Substitutions in a minibinder against a condensin subunit domain-containing protein

The starting design is an 84-residue minibinder that lays two helices against a mostly helical target, a bilaterian protein annotated as condensin complex subunit 1 C-terminal domain-containing (the sequence may be just one domain). All structures and outcomes here are computed, not measured: each change in binding reflects how a structure prediction model rates that variant's interface.

Target: METWMDGVPLEGKESVCKAEVVPIFVQLLEDEDAEVRANAAGALMFTTITTQGKYAALHSGAIPKLLALVKDSHSKVRLNCIKALTTLSETPEGRKVLLPDVNLIQECLSDSNEAVSRAAAIAVQVIQWKP

Starting design: FSFFELRDPDTLRRLPRRLIRFARRNKKSGFDDDVLDFLDEILDELEDSDESDDEARETLRSIILFFFFFFDDDELEEFEEEVS

The binder's fourth helix makes most of the contacts. Its T59, S62, I63 and F66 gather around target I49, its R61 forms a salt bridge with target E90, and its F69 lies among target K83, T86, A119 and I122. From the third helix, V35 and F38 rest on target F46. Each round alters the parent sequence, meaning the best design so far.

What happens with F69→T, in the fourth helix? The variant is predicted to bind worse. Threonine still touches target K83 and I122 but loses T86 and A119. Small and polar, it probably cannot fill the space the ring occupied, and contacts gained elsewhere with target C17 and T51 do not compensate.

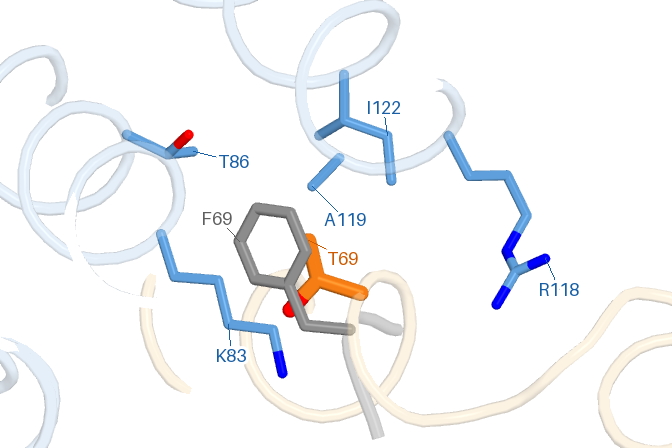
F69→T near target K83, T86, A119 and I122, with the old side chain gray, the new one orange and target residues blue. In every panel, a dashed line is a polar contact in that particular model; the discussion ignores those that don't recur across predictions.

How does I63→K, in the same helix, fare? It is predicted to bind far worse. Isoleucine lay against target I49, while the lysine variant has no reliable pose. A plausible reason is the cost of bringing a charge against a hydrophobic surface.

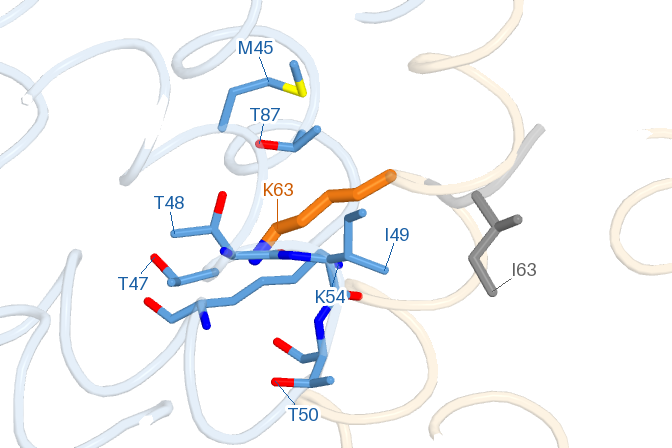
I63→K, overlaid on the parent pose, near target M45, I49 and T50.

What does F69→I do? Predicted binding is far worse, and the model cannot place the binder with confidence. Isoleucine is hydrophobic, so that property alone seems insufficient between target K83 and I122. Like threonine, it branches near the backbone and lacks the ring's reach, though the contacts do not explain why it fares worse than threonine.

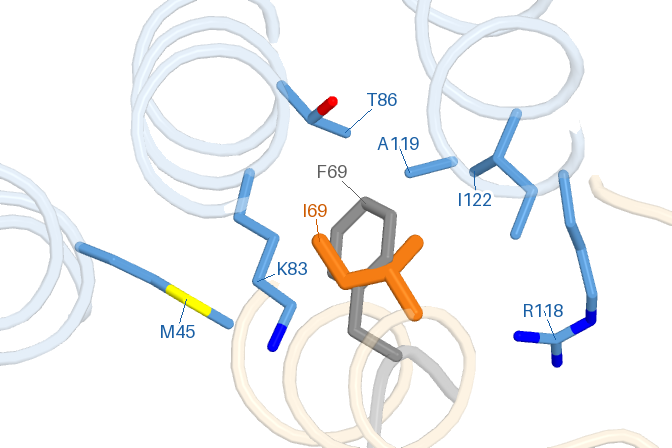
F69→I near target K83, T86, A119 and I122.

What comes of E41→Y/T59→Y/F70→Y, spanning both contact helices? The trio is predicted to bind far worse, with no dependable pose. In the parent sequence, E41 has no steady partner, T59 touches target I49, and F70 touches target W4 and M45. A large ring at 59 might crowd the interface, but no single substitution can be blamed.

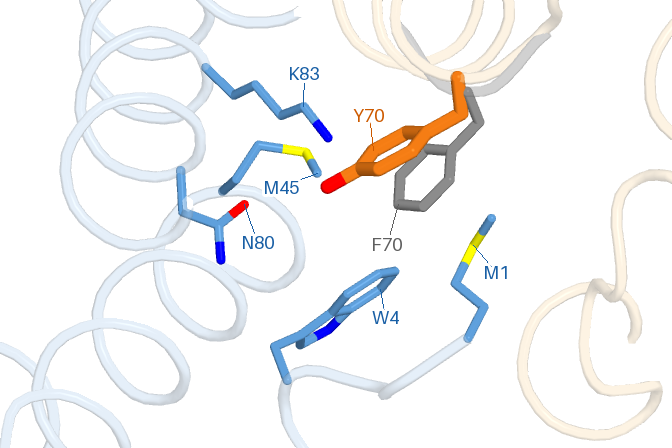
F70→Y, overlaid on the parent pose, near target W4, M45 and K83.

What about T59→D alone? It is predicted to bind about the same. Aspartate gives up target I49 for T50 and T51, hydrogen bonding to the side chain and backbone of T51 and forming a salt bridge with target K54. These gains may merely offset the lost packing and the cost of shedding water. The parent sequence stays.

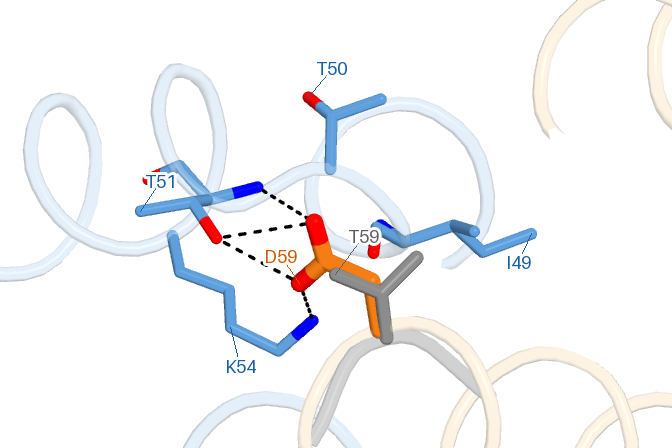
T59→D near target I49, T50, T51 and K54.

How does the binder respond to S62→D, one turn along? This variant is predicted to bind far worse. Serine touched target I49 and hydrogen bonded to K54, but with aspartate no trustworthy pose emerges. Although K54 is positive, the site may be too tight for a larger, charged group, and the target's negative E90 is also nearby.

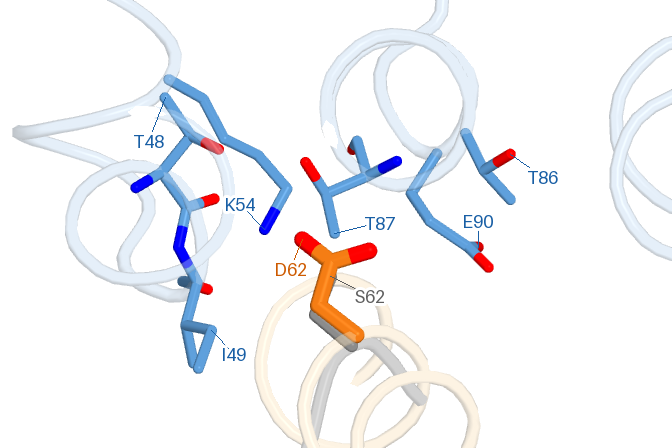
S62→D, overlaid on the parent pose, near target I49, K54 and E90.

What is the effect of D32→Y, in a loop? Predicted binding is essentially unchanged, and the substitution is not kept. Aspartate had no steady partner, and tyrosine only grazes target D6, suggesting a peripheral position. Elsewhere, binder E55 gains a backbone hydrogen bond to target T51 while I63 leaves target I49.

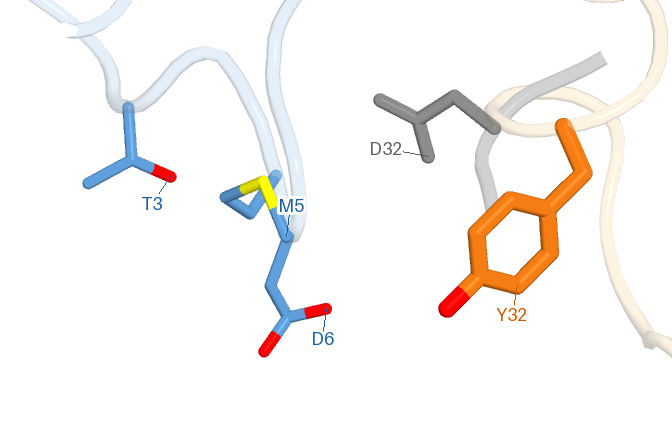
D32→Y near target T3, M5 and D6.

What follows from F38→A, in the third helix? The variant is predicted to bind better and becomes the parent sequence. Phenylalanine touched target K18 and F46, whereas alanine keeps only F46. Farther off, binder F71 gains a backbone hydrogen bond to target R118. Removing the ring may let the binder settle more comfortably, with binder L39 now against target F46 and F70 shifted away from target W4 and M45.

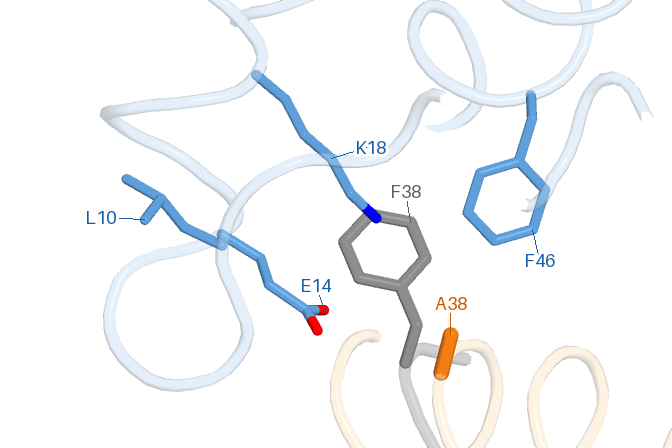
F38→A near target K18 and F46.

How does E58→K/L65→Y/F69→Y, all in the fourth helix, turn out? It is predicted to bind far worse and yields no convincing pose. Binder E58 had touched target E90 and T91, L65 had touched E90 and V126, and F69 had filled its usual site. Lysine might seem to suit E90, while the tyrosines add bulk and hydroxyl groups to packed surfaces, but their effects cannot be separated.

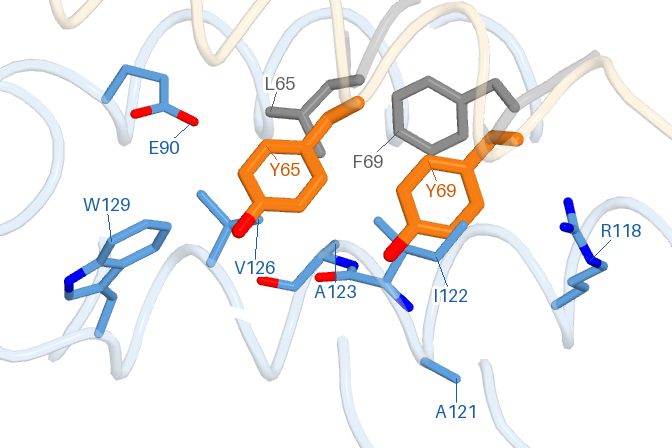
L65→Y and F69→Y, overlaid on the parent pose, near target E90, I122 and V126.

Where does A38→V/S62→M/F70→Q lead? Predicted binding is far worse. Valine keeps target F46, and glutamine touches target M1 and hydrogen bonds to K83, which F70 only brushed. Methionine spreads across target I49, K54, T87 and E90 but lacks serine's hydrogen bond, while binder I42 and E58 lose their packing. It may be wedging the surfaces apart, though this round does not isolate it.

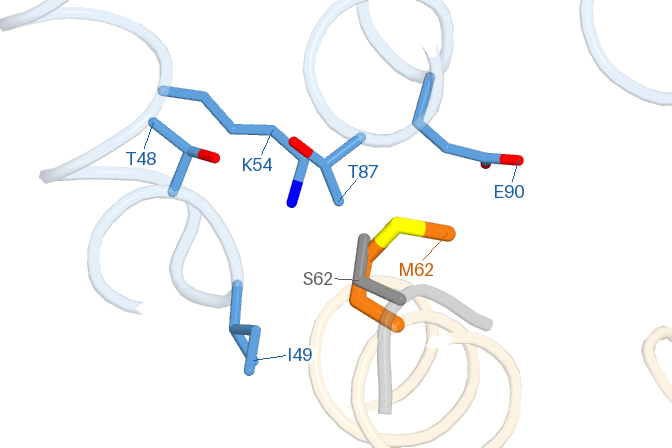
S62→M near target I49, K54, T87 and E90.

What does E45→M, in the third helix, bring? The variant is predicted to bind worse. Glutamate had no steady contact, and methionine just skims target S15. Meanwhile binder A38 loses target F46 and I42 loses target I49, so the substitution seems to unsettle the helix for little return.

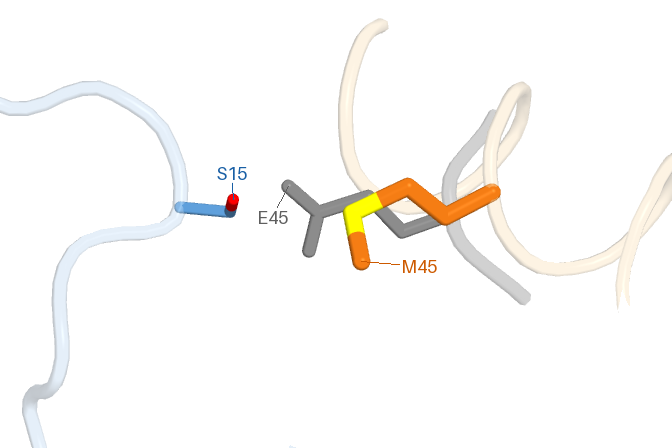
E45→M near target S15.

What happens with F68→Y, in the fourth helix? It is predicted to bind much as before and is not carried forward. Both residues hydrogen bond to target R118 through the backbone, which probably explains why the added hydroxyl matters little. Binder I42 loses its contact with target I49 at no evident cost.

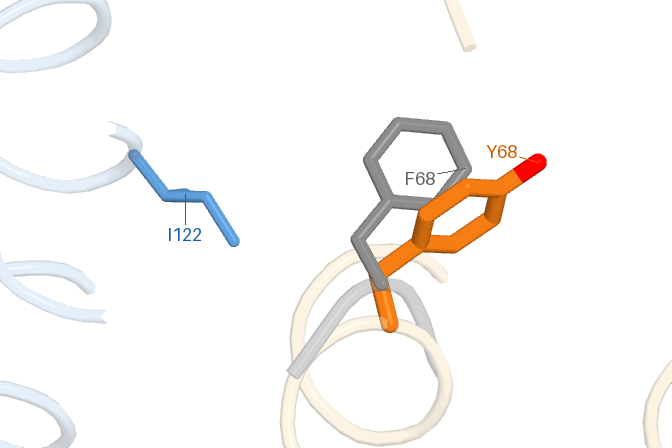
F68→Y near target I122.

And L39→T/R61→I/S62→A? Together they are predicted to bind far worse, leaving the pose uncertain. Isoleucine cannot make the salt bridge from R61 to target E90, alanine cannot make the hydrogen bond from S62 to target K54, and threonine offers target F46 less hydrophobic surface than leucine. Any of these could contribute.

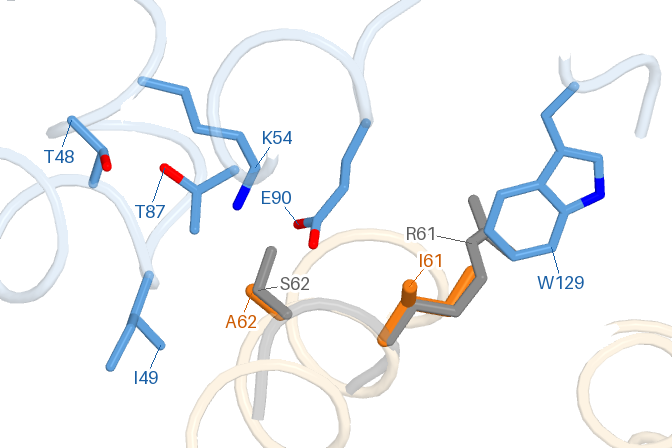
R61→I and S62→A near target I49, K54, E90 and W129.

What results from E55→S/T59→S/F70→Y? Predicted binding holds about level, so the parent sequence stays. S55 still touches target T51, S59 trades packing on target I49 for a hydrogen bond to its backbone, and Y70 brushes target K83 as phenylalanine did. Position 59 thus seems to accept several small polar residues. Tolerance of Y70 here casts suspicion on the other two tyrosines in the earlier trio, although the parent sequence has since changed.

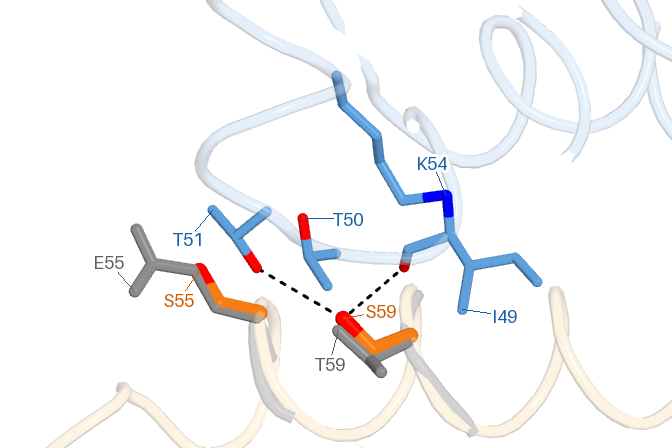
E55→S and T59→S near target I49, T51 and K54.

How does R61→K, in the fourth helix, compare? It is predicted to bind worse. Lysine keeps the positive charge and still touches target E90, but loses both the salt bridge and the contact with target W129. Arginine's longer reach and broad, flat tip probably let it engage both partners.

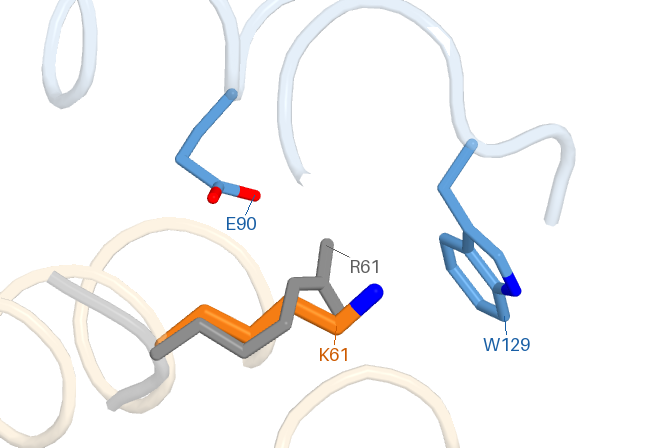
R61→K near target E90 and W129.

What is the outcome of E55→D/E58→A/F68→Y? This combination is predicted to bind better, and all three substitutions enter the parent sequence. D55 stays on target T51, A58 keeps E90 but leaves T91, and Y68 adds packing on target I122 to its backbone bond with R118. Binder L65 loses target E90. Removing a negative charge beside E90 is a plausible benefit. F68→Y was neutral alone, which points toward the other two or the combination without settling the credit.

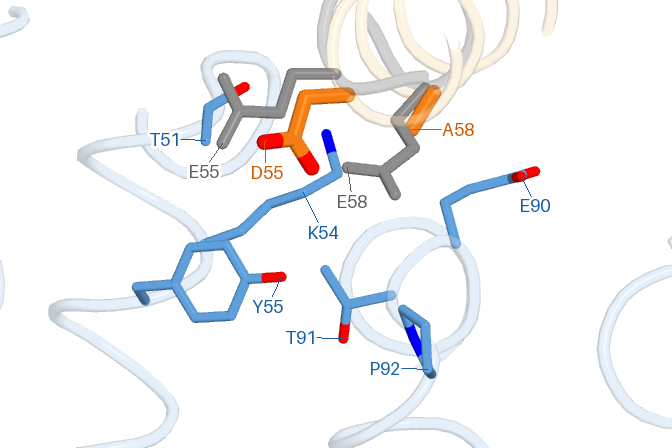
E55→D and E58→A near target T51, E90 and T91.

What does F70→E, at the end of the fourth helix, do? The variant is predicted to bind better and becomes the parent sequence. By now F70 has no steady target contact, whereas glutamate forms a salt bridge with target K83. The gain likely comes from exchanging an idle ring for a complementary charge.

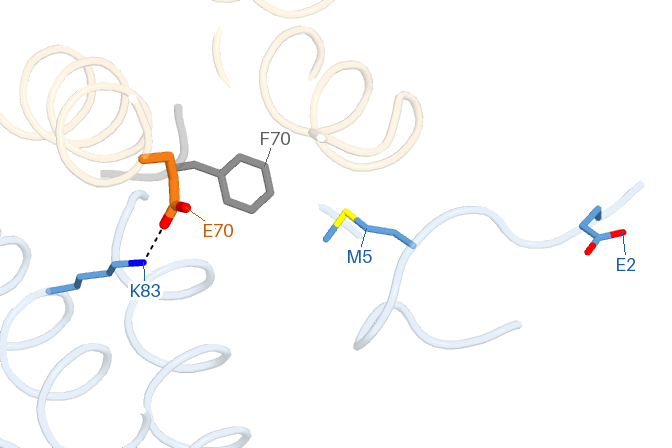
F70→E near target E2, M5 and K83.

How does S62→M fare on its own? It is predicted to bind far worse. Methionine touches target I49, T87 and E90 but forfeits the hydrogen bond to K54. Binder E51 also loses a hydrogen bond to target T51, and A58 loses target E90. As with aspartate, the result suggests a tight site suited to serine, and this substitution could explain the decline of the earlier trio containing it.

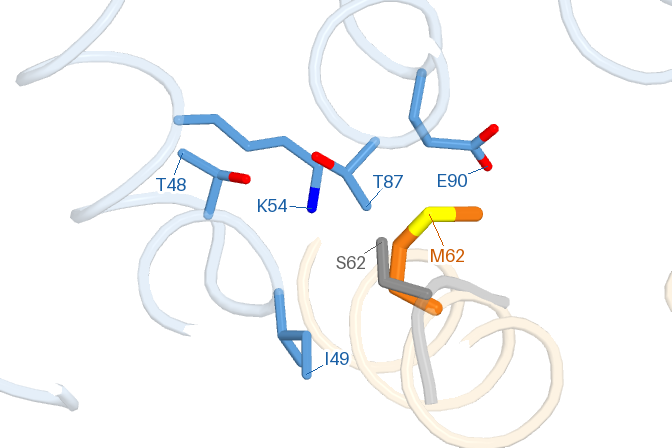
S62→M near target I49, K54, T87 and E90.

The best design overall carries F38→A/E55→D/E58→A/F68→Y/F70→E. It is predicted to bind far better than the starting design, with a confidently modelled interface.

Final design: FSFFELRDPDTLRRLPRRLIRFARRNKKSGFDDDVLDALDEILDELEDSDESDDDARATLRSIILFFYFEFDDDELEEFEEEVS

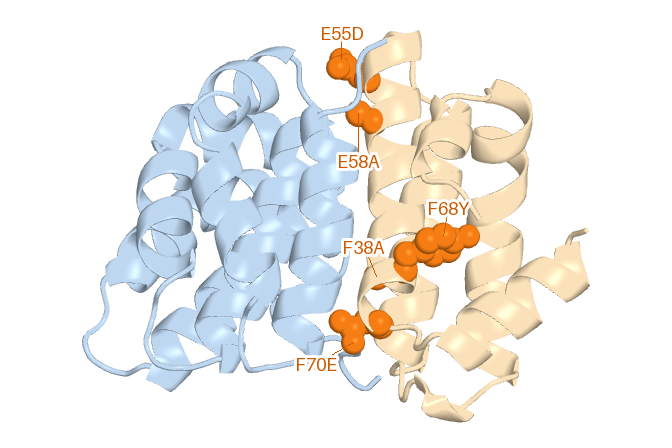
The whole final complex, with the target pale blue, the binder pale orange and side chains that differ from the start as orange spheres.

The predictions favor a binder whose fourth helix covers the hydrophobic patch at target M45, F46 and I49, using I63 and F66, though F66 was never varied. They favor phenylalanine at 69 between target K83 and I122, serine at 62 to hydrogen bond with target K54, and arginine at 61 to pair with target E90. Around this core, they favor alanine over phenylalanine at 38, against target F46, and glutamate at 70, facing target K83. Small polar residues suit 59, while D55, A58 and Y68 are supported only as a group. The substitutions to avoid are lysine at 61 or 63, threonine or isoleucine at 69, aspartate or methionine at 62, and methionine at 45.